# Fitting a minibinder to the helices of UvsY

A methionine projected from one of the helices of UvsY, the target protein, offering a flexible, greasy side chain at a site rich in charged residues. A 66-residue minibinder was modelled against this site and then mutated, each mutant being made from the best design so far and compared with it. All structures and effects described here were predictions from computer models, and none was checked by experiment.

Target sequence: MNLEDLKEEAKKDLPILNHEHMEQESFKNQIIKPKWLEYKTNFEQLLIMRRSEHQKLYREKWEYYGGKSDAKVYAARPFDIKVLKNDLQMYIQSDDEILELQNKIAYYELIIKYIEGVVKSIDNRGWDIRHAQDWKKFEAGMI

Starting binder sequence: SAELIAFFPSYDAAVEYLAERGISASDIEAFLHGNVDPIDSQARRAISNAIDEYVGDEMSRRARRR

Backbone model:
């Protein structure tokens, strides 16, 4: 489930297609809204996991670039540059594993913002259905 | 941690899923008990990626059931 999948699902969920049965379109909101809120909860839980992982990785990189890791770590991944304490943040923030994790966190934040927009559109969809029904009643009364 | 186990139907289901993806039994046990210090960063990333895939697949499967 990625952002493109969510966009494609929103394209199916949001339109009011069955103009002959607006009551069915209104019922659709009761089906789709809990589904989108469940998506939001799932991505929020994944975001919590990734933020916790980021805190642990940040501490480990602080130790690594500061020369304070176990000797076994440096045997597997050599690093022999003396980094001043003031420069540690620069090395950590440019570390490929840190960057990858930060990108994943930003991606989940983007997805959650998108889902919040969809949930708002579902609420507005309820208003759009009522407006369309009122117009239909007006037209029928003119005949 | 405890929040992450909530995605799986049970502790044993989480262990089975992660083992099927090639993660060692000791790393799985340490991760699910919140003891991540003995797990190297590469193994933790593999676990997190597996959990992301599981959750994403479950959401896609539920969406198709209608």
């Amino acid at each position: 489930m990625n952002l493109e999948d969510l966009k494609e699902e929103a394209k199916k969920d949001l339109p009011i297609l069955n103009h002959e049965h607006m009551e069915q379109e209104s019922f659709k909101n009761q089906i789709i809204k809990p589904k989108w809120l469940e998506y939001k909860t799932n991505f929020e839980q994944l975001l919590i996991m990734r933020r916790s992982e980021h805190q642990k990785l940040y501490r480990e990189k602080w130790e690594y670039y500061g020369g304070k890791s176990d000797a076994k770590v440096y045997a597997a991944r050599p690093f022999d540059i003396k980094v001043l304490k003031n420069d540690l943040q620069m090395y950590i923030q440019s570390d490929d594993e840190i960057l990858e994790l930060q990108n994943k966190i930003a991606y989940y934040e983007l997805i959650i913002k998108y889902i919040e927009g969809v949930v708002k559109s579902i609420d507005n969809r309820g208003w759009d259905i009522r407006h369309a029904q009122d117009w239909k009643k007006f037209e029928a009364g003119m005949i | 941690s405890a929040e992450l186990i909530a995605f799986f139907p049970s502790y044993d289901a989480a262990v089975e899923y992660l083992a099927e993806r090639g993660i060692s039994a000791s790393d799985i046990e340490a991760f699910l008990h919140g003891n991540v210090d003995p797990i190297d960063s590469q193994a933790r990333r593999a676990i997190s990626n597996a959990i992301d895939e599981y959750v994403g697949d479950e959401m896609s499967r539920r969406a198709r059931r209608r």

At the start, the binder's fourth helix ran along the site, while L4 and F7 on its first helix touched target M49, Q45 and L46. Every mutation below was made in the binder.

## 1. R45->V and D52->P

The first mutant combined R45->V with D52->P, and the modelled interaction got much weaker. Both residues lay on helix 4, where R45 had formed salt bridges with target E97 and E100, and D52 with target R50 and K104, besides hydrogen bonding to target Y108. Neither replacement carried a charge, and the mutant could not be placed reliably. The two effects could not be separated, and neither mutation was kept.

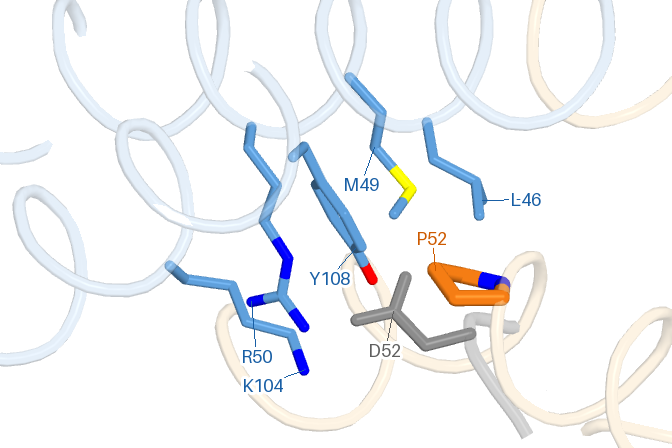
D52->P laid onto the earlier pose, with the old side chain gray, the new one orange, and target L46, M49, R50, K104 and Y108 blue. In every panel, a dashed line is a polar contact in that particular model; a bond that most other predictions lack is treated as absent in the text.

## 2. L4->M and A63->T

Together, L4->M and A63->T were predicted to diminish binding sharply. L4 had rested against target M49, while A63, late in helix 4, had only grazed target E9 and Y39. Threonine suits helices less well than alanine, but with two mutations and no dependable pose, the cause remained open. The starting design stayed.

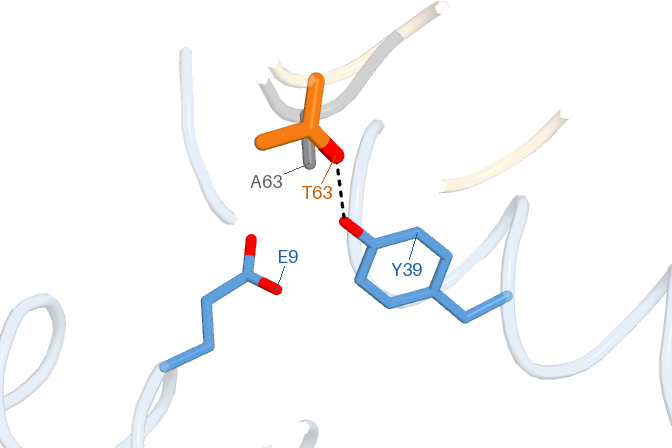
A63->T beside target E9 and Y39.

## 3. V55->I

With V55->I alone, the modelled interaction became far weaker, and the mutant was discarded. The valine, on helix 4, had fitted against target N42 and L46; the isoleucine mutant had no trustworthy placement. Since isoleucine is just one carbon larger, the result suggested a space with little room to spare.

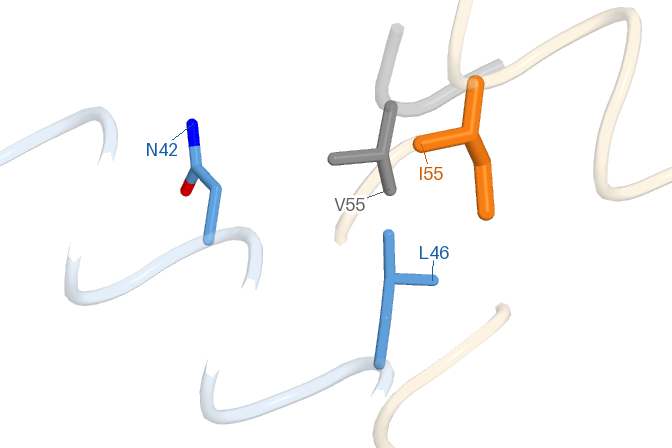
V55->I beside target N42 and L46.

## 4. R45->F and V55->L

Pairing R45->F with V55->L was predicted to diminish binding greatly. Phenylalanine removed the charge that had paired with target E97 and E100, and leucine put a larger side chain next to target N42 and L46. Either could have accounted for the uncertain pose, and both were dropped.

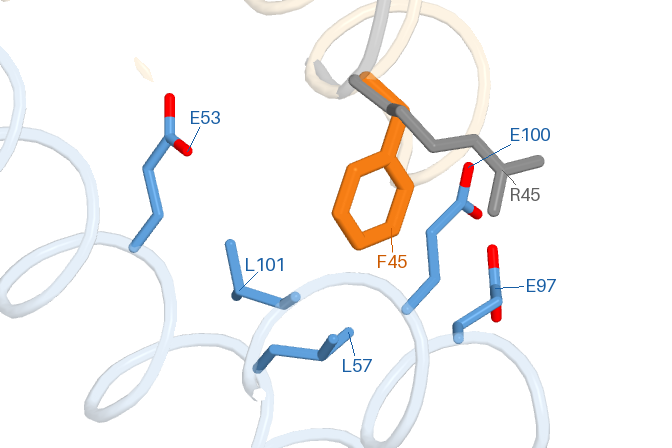
R45->F among target E53, L57, E97, E100 and L101.

## 5. I51->V

The mutation I51->V left the modelled interaction about the same. Like isoleucine, the smaller valine leaned on target M49 from helix 4, so the extra carbon appeared dispensable. Binder D37 gained a salt bridge with target K56, to no evident benefit, and I51 was retained.

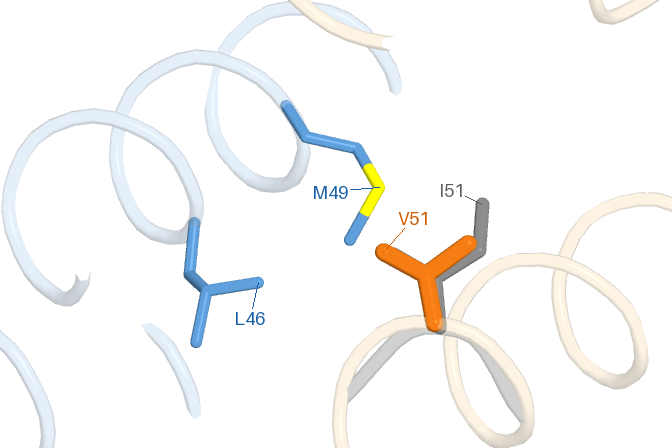
I51->V beside target L46 and M49.

## 6. S41->Y

S41->Y was predicted to boost binding. The serine, early in helix 4, had hydrogen bonded to target E97, whereas the tyrosine lay against both E97 and target L57. Binder Q42 now hydrogen bonded to E97, and binder R45 lost its salt bridge to that residue. The broad ring probably helped by covering nonpolar surface beyond a serine's reach. This mutant became the best design so far.

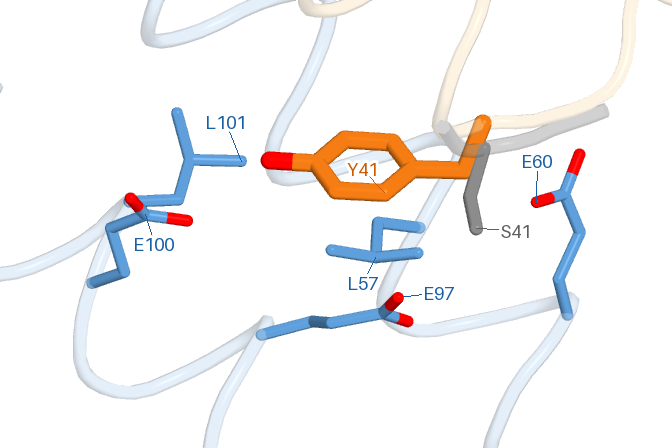
S41->Y among target L57, E60, E97, E100 and L101.

## 7. L4->Y

When L4->Y was introduced, the modelled interaction got stronger. Both the old and the new side chain met target M49 from helix 1, so no new partner explained the gain. Aromatic rings often associate well with methionine sulfur, which was one plausible reason. Y4 was carried forward with Y41.

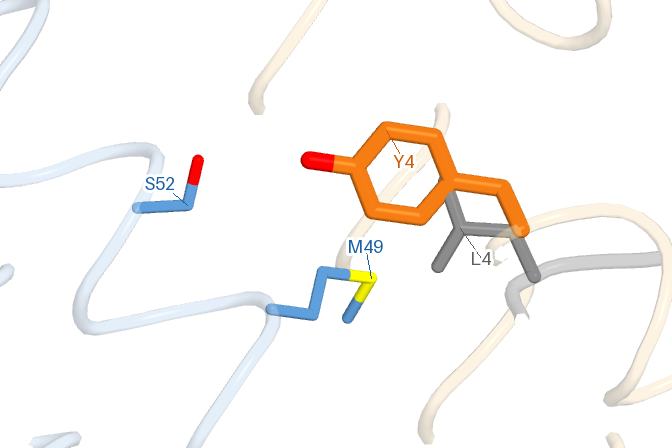
L4->Y beside target M49 and S52.

## 8. A6->Q

Predicted binding was essentially unchanged by A6->Q. The alanine, on helix 1, had made no lasting contact, and the longer glutamine merely brushed target Q45. The position seemed to lie at the fringe of the interface, and the mutation was not adopted.

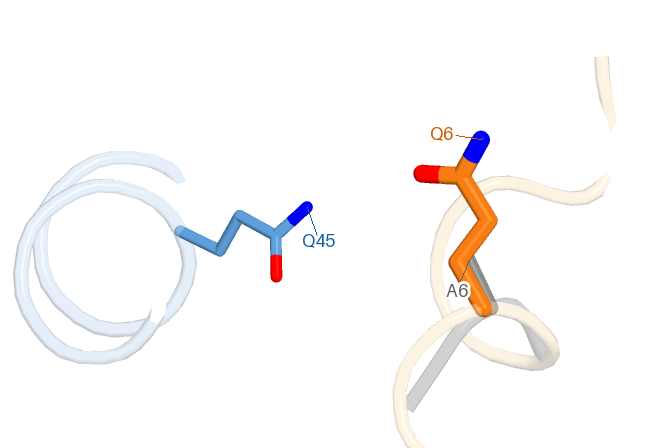
A6->Q beside target Q45.

## 9. R45->M

The modelled interaction weakened with R45->M. Arginine had still held a salt bridge with target E100, while methionine only skimmed target R50 and L101. A long side chain without the positive charge was apparently a poor substitute, so R45 stayed.

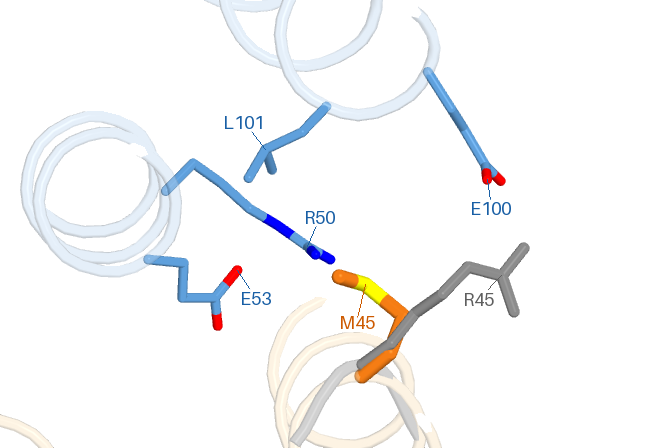
R45->M among target R50, E53, E100 and L101.

## 10. D52->K

D52->K was predicted to diminish binding severely. The aspartate had paired with target R50 and K104 and hydrogen bonded to the neighboring Y108; with lysine, no reliable complex emerged. Losing those bonds and bringing a positive charge toward two basic residues were both likely costs. The mutant was set aside.

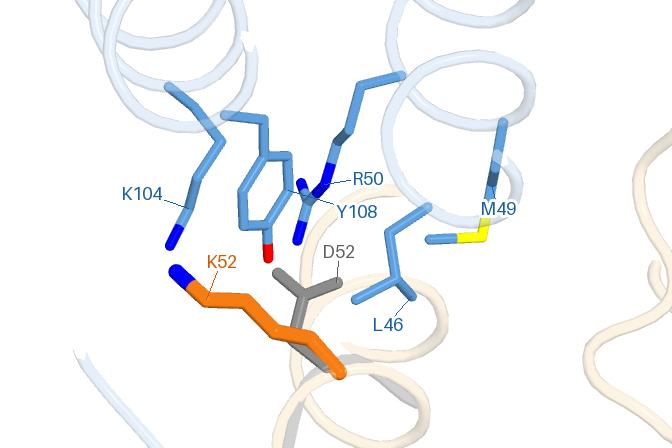
D52->K laid onto the earlier pose, with target L46, M49, R50, K104 and Y108.

## 11. D52->P

Tried alone, D52->P made the modelled interaction much weaker and was not kept. Proline touched target L46 and M49 but gave up the aspartate's bonds to R50, K104 and Y108. Binder N49 gained a hydrogen bond to target K104, but binder R45 came close to that same positive charge, and binder V36, D37 and S48 lost contacts. Proline may also have distorted helix 4, although the loss common to both replacements at position 52 was the negative charge.

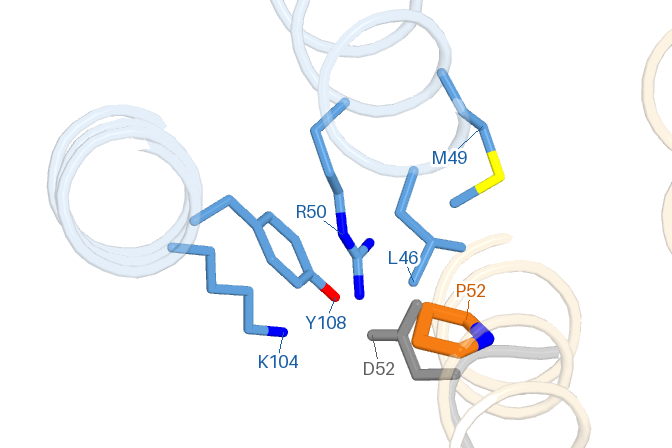
D52->P among target L46, M49, R50, K104 and Y108.

## 12. M59->V

A large drop in predicted binding followed M59->V. From the later part of helix 4, methionine had nestled among target M1, Y39, N42 and F43, a largely nonpolar cluster. The valine mutant had no convincing pose, perhaps because its short, branched side chain could not fill that space. M59 was retained.

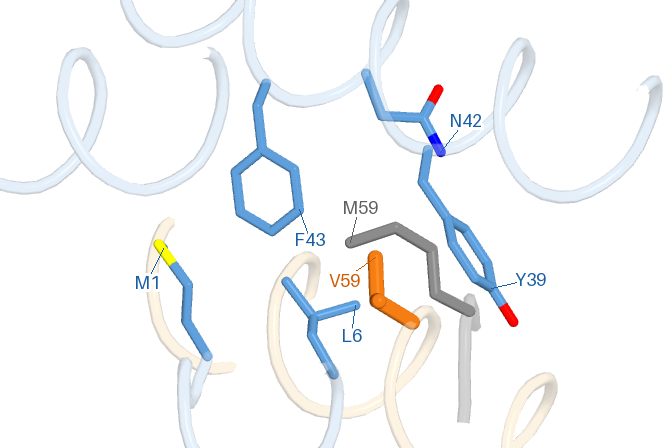
M59->V among target M1, L6, Y39, N42 and F43.

## 13. A63->P

A63->P was predicted to diminish binding. The alanine's faint contacts with target E9 and Y39 disappeared, as did a backbone hydrogen bond between binder S48 and target R50. Proline cannot donate a backbone hydrogen bond and may have unsettled the end of helix 4. The alanine stayed.

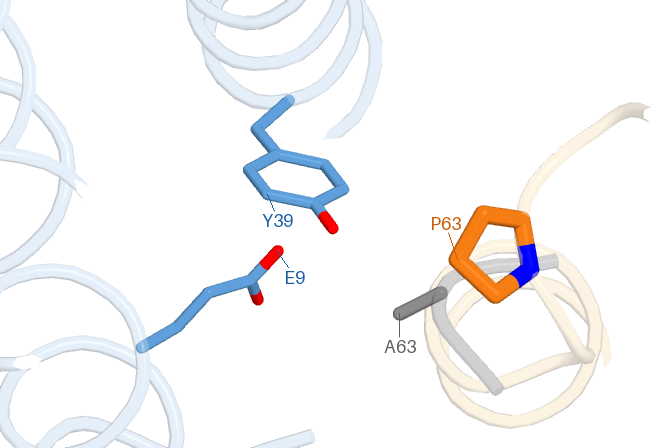
A63->P beside target E9 and Y39.

## 14. S48->P

With S48->P, the modelled interaction got far weaker. Proline preserved the serine's contact with target M49 and its backbone hydrogen bond to target R50, and also touched target E53, while binder Q42 lost its bond to target E97. These contacts hardly explained so large a loss; strain from a proline within helix 4 seemed likelier. The mutant was abandoned.

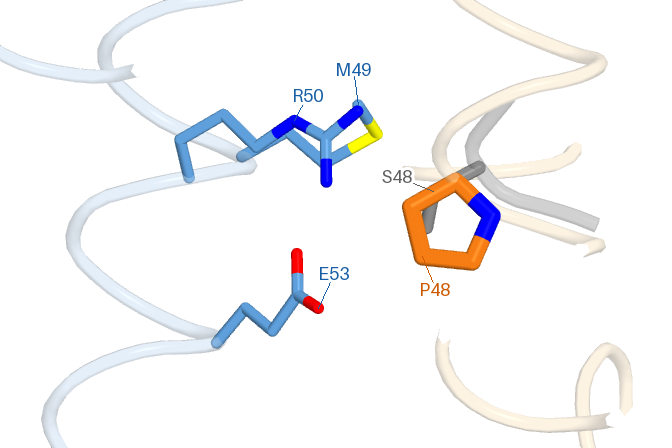
S48->P beside target M49, R50 and E53.

## 15. E3->I and F31->Q

The combination of E3->I and F31->Q was predicted to boost binding. Neither original residue had been in steady contact with the target. Now I3, on helix 1, joined the nonpolar side chains around target M49, and Q31, on helix 3, hydrogen bonded to target E53. Binder Y4 also bonded to E53, and binder Y41 reached target L101.

In exchange, binder V36 and D37 lost their contacts with target K56 and R59, and binder D52 no longer pressed against target Y108, though their hydrogen bond survived. Each new side chain suited its partner, but neither was tried alone, so the credit belonged to the pair. Both entered the best design so far.

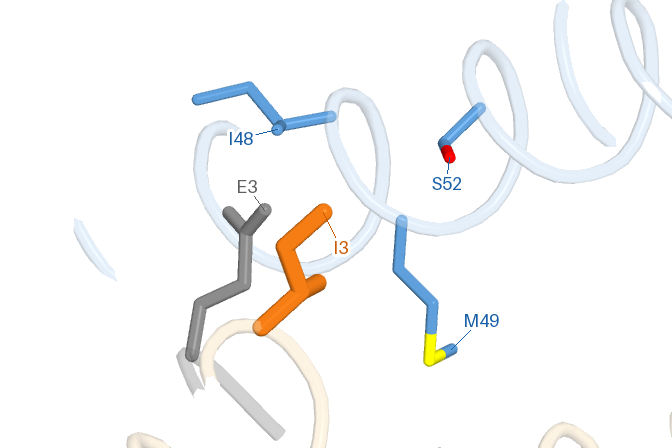
E3->I beside target I48, M49 and S52.

## 16. M59->T

M59->T left the modelled interaction much weaker and was not retained. Threonine still touched target M1 and Y39 and hydrogen bonded to N42, but it no longer reached F43. Farther away, binder Q31, Y41 and Q42 lost their respective contacts with target E53, L101 and E97. A new polar bond apparently could not make up for methionine's length.

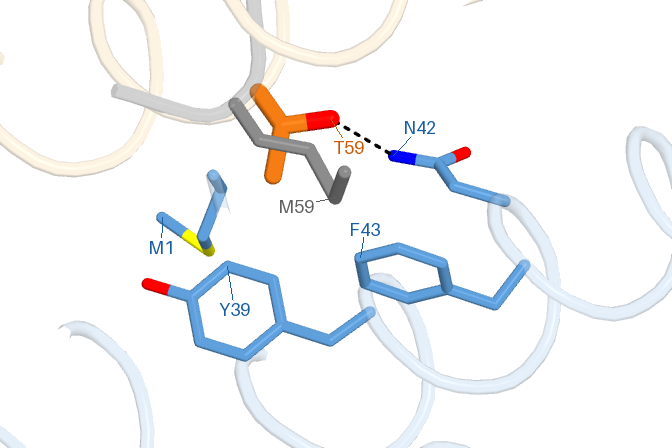
M59->T among target M1, Y39, N42 and F43.

## 17. M59->G

Predicted binding fell steeply with M59->G, and the methionine stayed. Glycine offered no side chain to target M1, Y39, N42 and F43, and the binder's placement became uncertain. Glycine also tends to loosen helices, but the simplest reading of all the mutants at this position was that the cluster needed a long side chain to fill it.

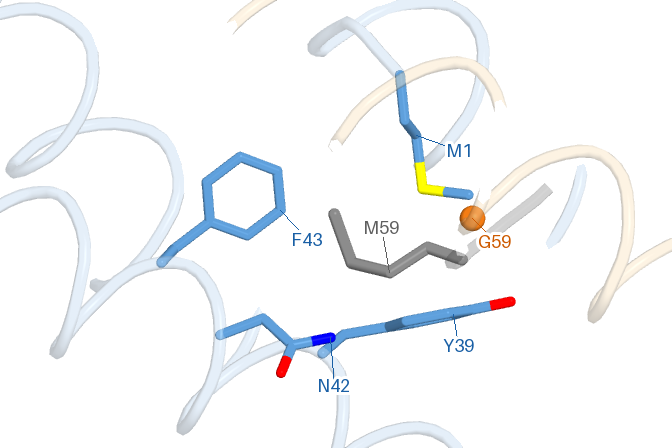
M59->G among target M1, Y39, N42 and F43.

## 18. R45->K

R45->K made no appreciable difference to the modelled interaction. Lysine kept the salt bridge with target E100 that methionine had lost, suggesting that positive charge mattered more than arginine's particular shape. With nothing gained, R45 remained.

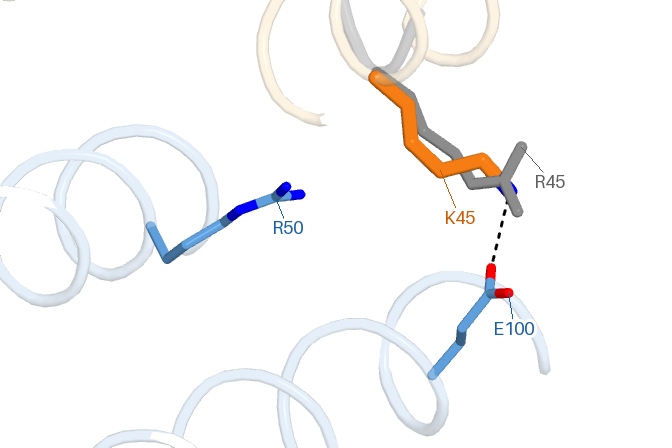
R45->K beside target R50 and E100.

## What the predictions favored

The best design overall was mutant 15, carrying E3->I, L4->Y, F31->Q and S41->Y. Its interface was modelled with confidence, and its predicted binding was far stronger than that of the starting design.

Final binder sequence: SAIYIAFFPSYDAAVEYLAERGISASDIEAQLHGNVDPIDYQARRAISNAIDEYVGDEMSRRARRR

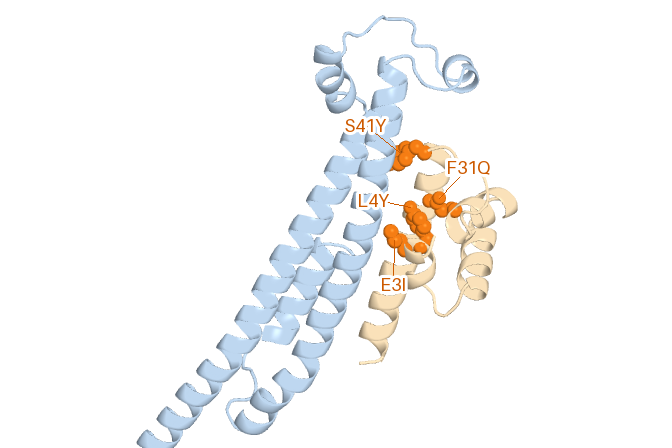
The final complex, with UvsY pale blue, the binder pale orange, and side chains that differ from the start as orange spheres.

The predictions favored an intact fourth helix with side chains matched to each patch of UvsY. They called for a long, nonpolar M59 in the cluster of target M1, Y39, N42 and F43, and a compact V55 against target N42 and L46. Charges were best kept complementary, with aspartate at binder position 52 facing target R50, K104 and Y108, and arginine or lysine at 45 facing target E100. Binder R44 and R62 also held salt bridges, to target E60 and E38 respectively, but were never varied.

The predicted gains came from tyrosine at binder position 41, over target L57 and E97, and from residues near target M49 and E53: tyrosine at 4, and isoleucine at 3 together with glutamine at 31. The changes to avoid were shortening M59, enlarging V55, removing the charge at 45, removing or reversing it at 52, and placing proline in helix 4.